# Minibinder variants against a YgjP-like metallopeptidase domain-containing protein

Target sequence: MTWADKDEFKACVHDWAKKLNVEVNHLSLRPMNNKWASCSTNGNLNYNTELLALERDLVEYVIVHELLHFSVPNHGKLWKVLMEAHLGDYQVLEARLKKTGLQDDPIQRGSDL

Starting binder, 78 residues: QPPPEERYSDRELEMVVEAALTLLRENGKKINAEAFLRELFRKAFRGPLSPEQYKELYRRFKKVIKKTGLDKYLKEYQ

The site on this YgjP-like protein is mostly helical and spans target residues K19 to V22 and parts of L68 to H86. The binder faces it with helices 1 and 2 and the following loop. All structures and binding outcomes here are computed predictions, not laboratory measurements.

Each mutant is built on the current lead, initially the starting binder, and compared with it. Residues belong to the binder unless marked as the target's.

## 1. R11S

R11, in helix 1, hydrogen-bonds to the backbone of target L20 and N21. Does R11S undermine what the current lead does well?

Yes, predicted binding falls sharply, and the mutant cannot be placed reliably on the target. Serine is probably too short to reach that backbone.

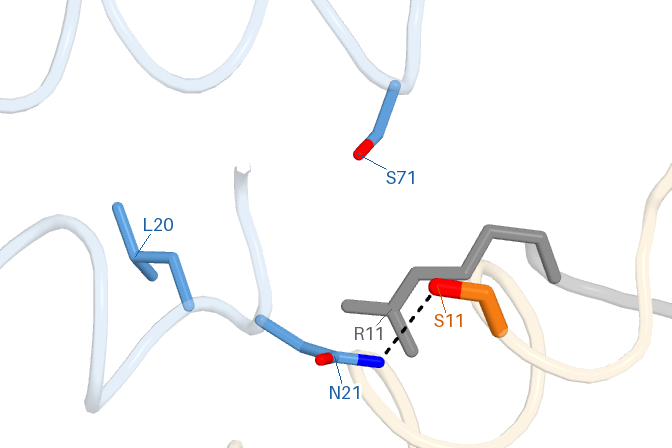
R11S near target L20, N21 and S71, with the old side chain gray, the new one orange and target residues blue. Throughout, dashed lines are the polar contacts of just the one model drawn; the discussion ignores those that don't recur across predictions.

## 2. L40Y

L40, in helix 2, rests against target V81. Is L40Y affinity-enhancing, affinity-reducing or neutral?

Strongly affinity-reducing, by prediction. No dependable complex forms, perhaps because tyrosine's large, polar-tipped ring fits poorly in a space suited to leucine.

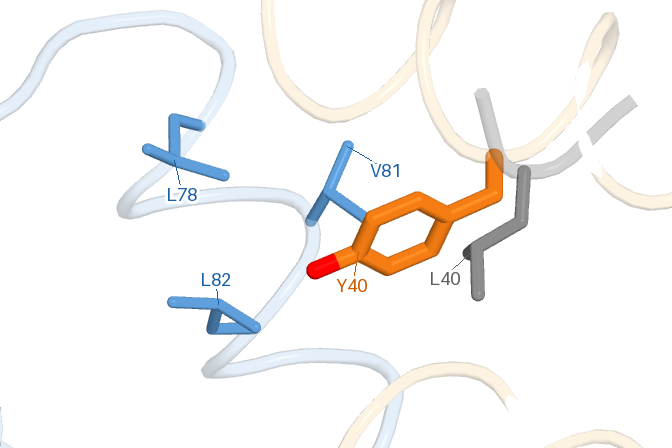
L40Y overlaid on the earlier pose, with target L78, V81 and L82.

## 3. E12D/L23R/L40A

E12 and L23, in helix 1, touch target L78 and A85 respectively, while L40 meets target V81. Is E12D/L23R/L40A worth synthesizing for tighter binding?

No, it is predicted to bind far worse, and its placement is uncertain. Shortening two side chains and putting a charge by a nonpolar target residue could each contribute.

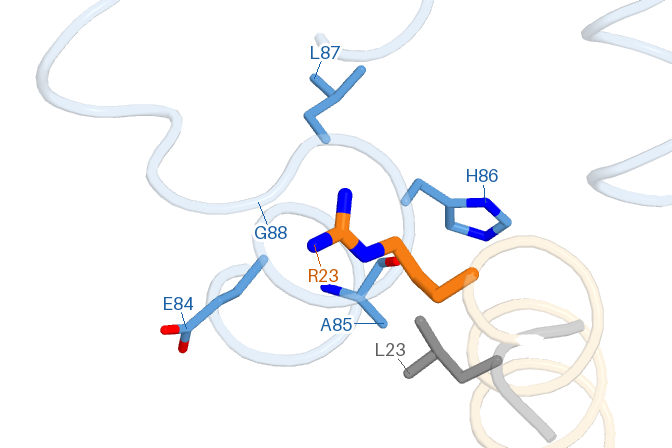
L23R beside target E84, A85 and H86.

## 4. A44V

A44, in helix 2, nestles against target L78 and V81. Does A44V improve affinity?

No, predicted affinity drops steeply, with no convincing bound arrangement. The helices probably approach too closely here to admit a branched side chain.

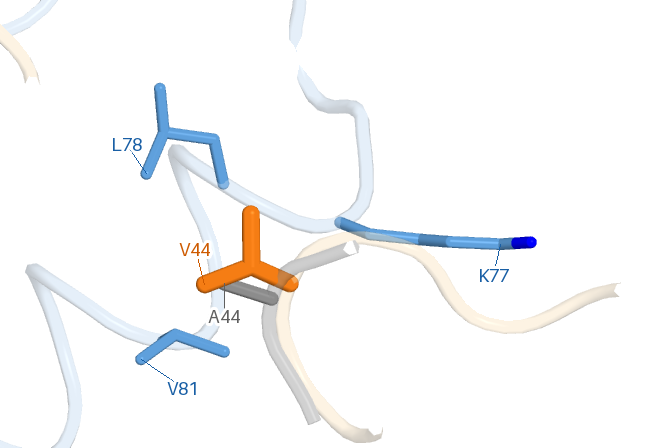
A44V beside target K77, L78 and V81.

## 5. E18V/K43D/F45V

E18, in helix 1, grazes target L20 and N21. In helix 2, K43 skims target K77 and V81, and F45 lies against target L78. Does E18V/K43D/F45V make binding stronger or weaker?

Much weaker, in the prediction, and no clear binding mode emerges. Losing the aromatic ring or reversing the charge at 43 may matter, but the effects cannot be separated.

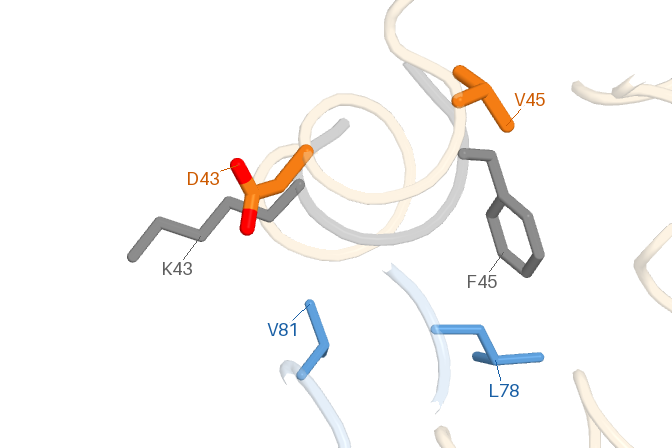
K43D and F45V overlaid on the earlier pose, with target L78 and V81.

## 6. L40P/K43R/F45D

L40 and F45 contact target V81 and L78 respectively, and K43 lies at the edge of that patch. Is L40P/K43R/F45D positive, negative or null for affinity?

Heavily negative, as computed, with no trustworthy pose. Proline may disrupt helix 2 and aspartate is a poor partner for leucine, though any of the replacements could be responsible.

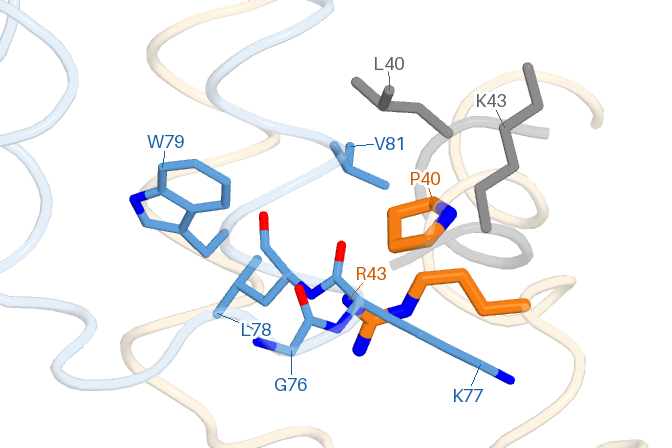
L40P and K43R overlaid on the earlier pose, near target K77, L78 and V81.

## 7. K43R

K43 makes only glancing contact with target K77 and V81. Does K43R alone undermine the current lead?

Yes, predicted binding is far worse, and the binder finds no reliable position. The charge is unchanged, and lysine's light contacts do not explain so large a loss.

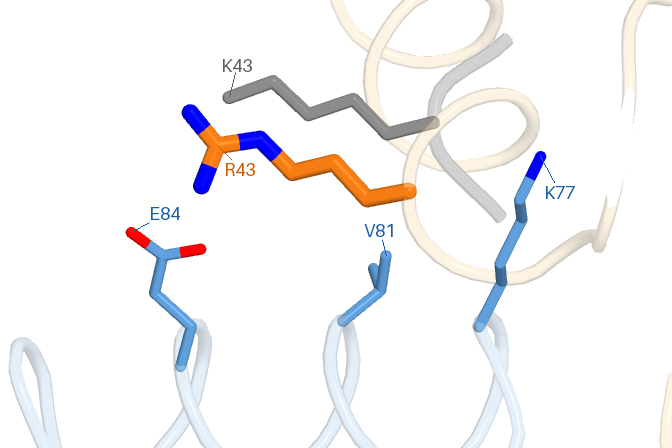
K43R overlaid on the earlier pose, with target K77, V81 and E84.

## 8. E18I

E18 only brushes target L20 and N21. Would you class E18I as affinity-enhancing, affinity-reducing or neutral?

Affinity-enhancing, by a large predicted margin, so this mutant becomes the current lead. I18 settles against target L20, R11 gains a hydrogen bond to target S71, and E14 gains one to target N21, while L40 loses touch with target V81. A nonpolar side chain probably suits the target leucine better than a carboxylate does, helping to seat helix 1.

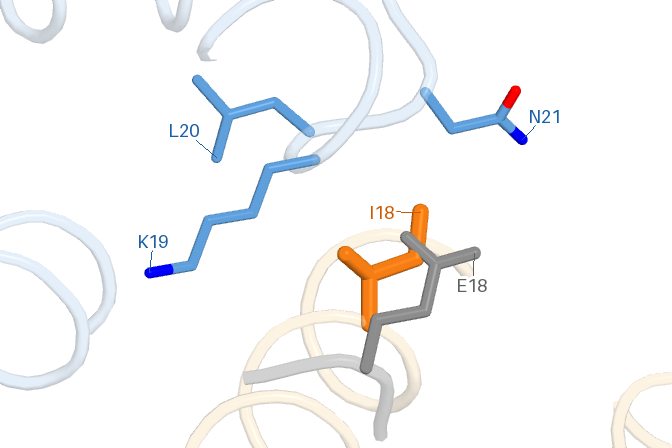
E18I beside target K19, L20 and N21.

## 9. R46D

R46, in the loop after helix 2, hydrogen-bonds through its backbone to target K77. Is R46D worth making if the goal is tighter binding?

No, it is expected to bind much worse. D46 forms a salt bridge with target K77, but the backbone bond disappears. R11 also loses its bond to target L20, and A44 and F45 part from target V81 and L78 respectively. The new charge pair may come at the cost of shifting the binder.

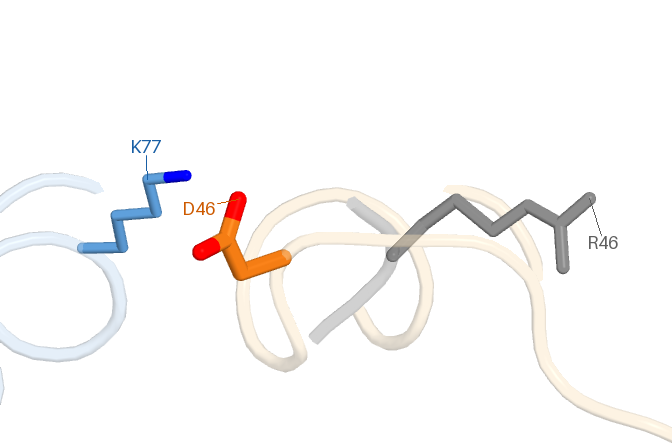
R46D beside target K77.

## 10. E14D

E14, in helix 1, hydrogen-bonds to target N21. Can you tell whether E14D improves affinity?

It does not: computed affinity plunges, and the complex becomes uncertain. Aspartate keeps the charge but is one carbon shorter, which suggests that reach matters here.

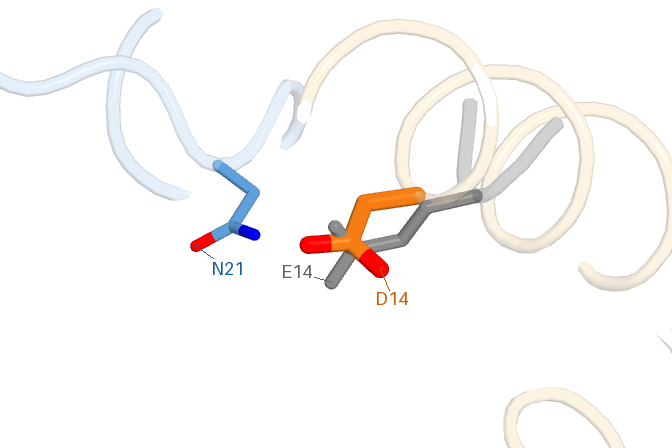
E14D beside target N21.

## 11. S9T/I18A/T22P

Loop residue S9 has no lasting target contact. In helix 1, I18 meets target L20, and T22 touches target K19 and H86. Which word fits the binding of S9T/I18A/T22P, stronger or weaker?

Weaker, by a wide predicted margin, with no credible pose. Alanine may give up isoleucine's packing and proline may distort the helix, but neither is tested alone.

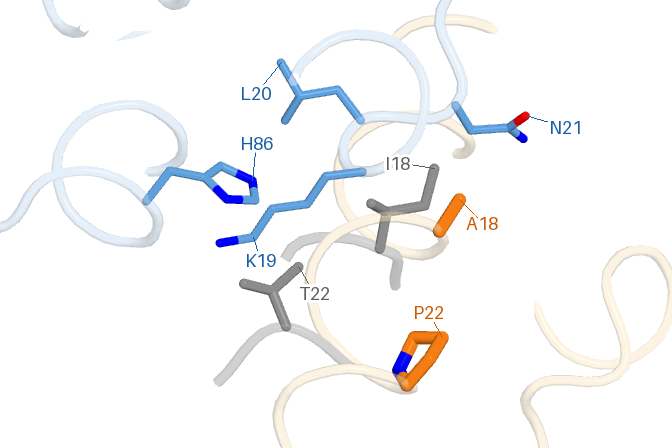
I18A and T22P overlaid on the earlier pose, with target K19, L20, N21 and H86.

## 12. T22N/A35S/E56R

T22 leans on target K19 and H86, while A35 in helix 2 and E56 in helix 3 make no consistent target contact. How does T22N/A35S/E56R rate for affinity: positive, negative or null?

Positive, by prediction, and all three replacements enter the current lead. N22 hydrogen-bonds to the backbone of target K19 and still touches target H86, while S35 and R56 stay off the interface. The hydrogen bonds from R11 to target L20 and from E14 to target N21 drop out, as does M15's contact with target L82. Asparagine's backbone bond is a plausible source of the gain, though its share is unknown.

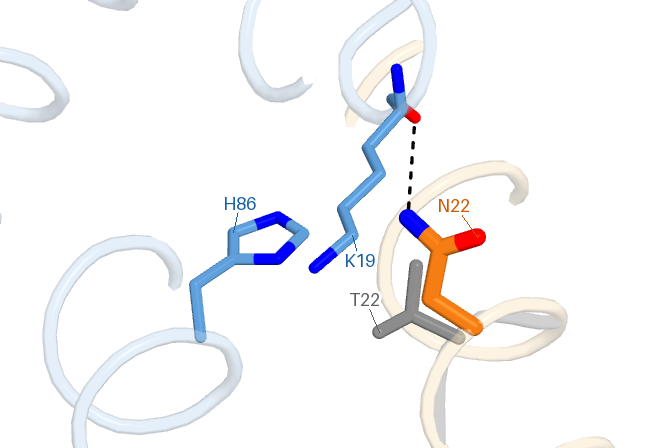
T22N beside target K19 and H86.

## 13. F36M

F36, in helix 2, has no regular contact with the target. Does F36M undermine the current lead?

No, it builds on it: predicted binding improves, and F36M is carried forward. M36 also stays clear of the target, so contacts do not explain the gain. Flexible methionine might adjust the binder's internal packing.

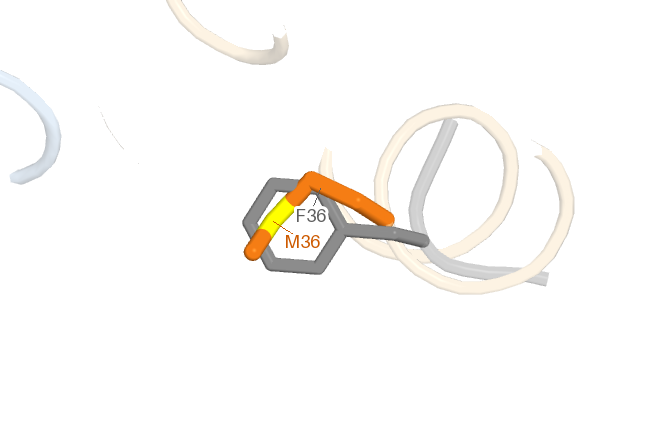
F36M, with no target residue close enough to draw.

## 14. P48E

Loop residue P48 lightly brushes target K77. Is P48E affinity-enhancing, affinity-reducing or neutral?

Neutral, as modelled, so the current lead stands. E48 forms a salt bridge with target K77, and E12 picks up contact with target V72. The charge pair may only repay the cost of displacing water and losing proline's rigidity.

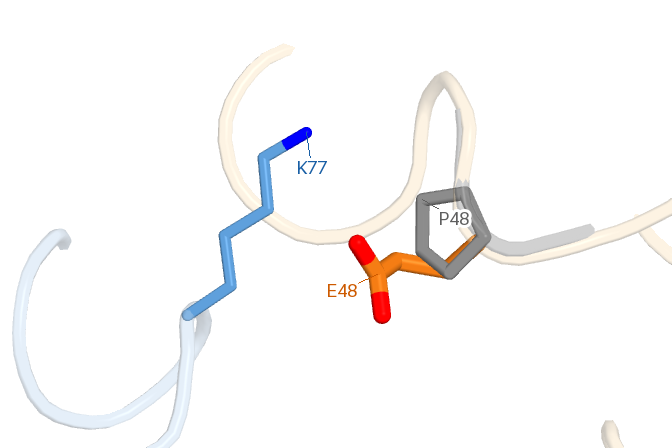
P48E beside target K77.

## 15. G47E

G47, in the same loop, makes no sustained target contact. Is G47E worth synthesizing for tighter binding?

Probably not, since predicted binding is about the same, and it is not kept. E47 just reaches target K77, while R46 loses its backbone bond to that residue. Any new attraction may be offset by this loss.

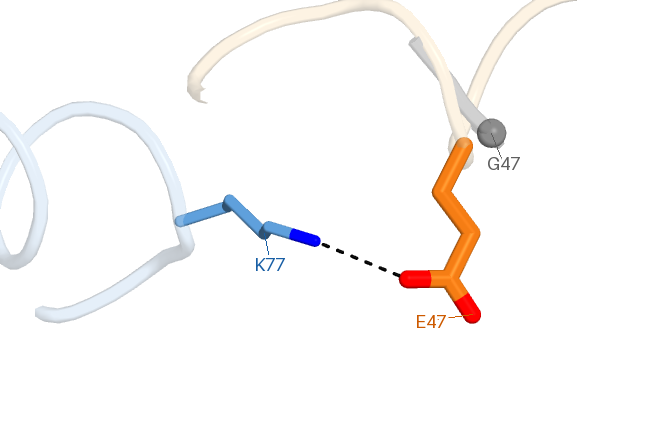
G47E beside target K77.

## 16. Q1N/P4A/V17A

Q1 and P4, in the opening loop, and V17, in helix 1, have no persistent target contacts. Does Q1N/P4A/V17A improve affinity?

No, predicted affinity holds steady, and the current lead stays. M15 loses contact with target L20, and A44 with target L78. The new side chains remain off the interface, which probably explains the tolerance.

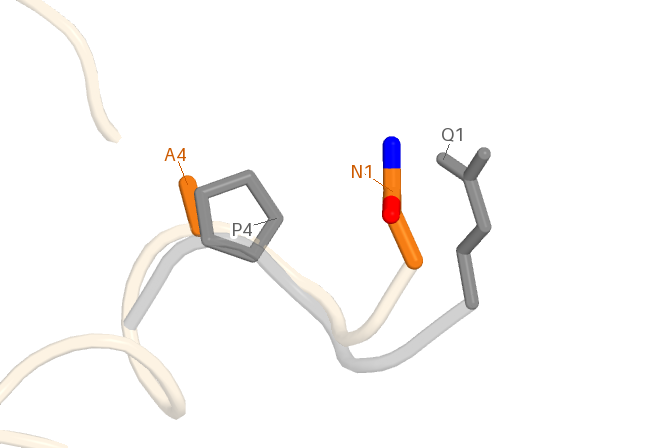
Q1N and P4A, with no target residue near enough to show.

## 17. V17G

V17 does not engage the target steadily. Is binding stronger or weaker with V17G?

Neither: it is predicted to be about equal, and V17G is not kept. G17 gains no contact, and A44 again parts from target L78. As with alanine, the result suggests that valine contributes little here.

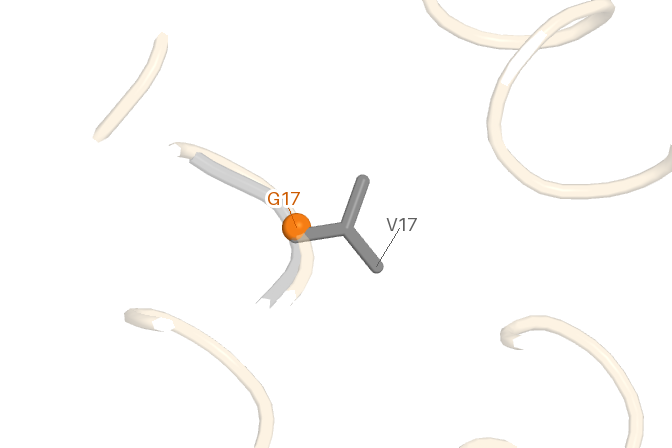
V17G, with no target residue within drawing distance.

## The best design and what the target wants

The best design is mutant 13, which carries E18I/T22N/A35S/F36M/E56R. It is predicted to bind far better than the start, with a confidently modelled interface.

Final sequence: QPPPEERYSDRELEMVVIAALNLLRENGKKINAESMLRELFRKAFRGPLSPEQYKRLYRRFKKVIKKTGLDKYLKEYQ

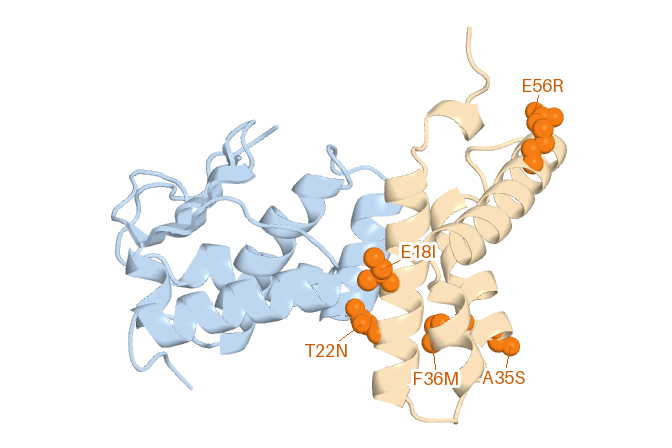
The final complex, with the target pale blue, the binder pale orange and side chains that differ from the start as orange spheres.

Along helix 1, the predictions favor nonpolar packing flanked by polar side chains with enough reach. In the final model, I18 and M15 cover target L20, M15 also meets target S71 and L82, and L23 meets target A85. R11 hydrogen-bonds to target S71 and the backbone of target N21, and E14 again bonds to target N21. Target K19 takes a backbone hydrogen bond from N22 and a salt bridge from E26.

Around target L78 and V81, the predictions favor a small alanine at 44, lysine at 43 and leucine over tyrosine at 40. Y8 and E12 also rest against target L78, and R46's backbone bonds to target K77. Away from the interface, they prefer methionine to phenylalanine at 36.

They disfavor shortening R11 or E14, enlarging residues 40, 43 or 44, and aspartate at 46. Helix prolines also look risky, though they appear only alongside other replacements. Acidic loop residues near target K77 bring no predicted gain, even when a salt bridge forms.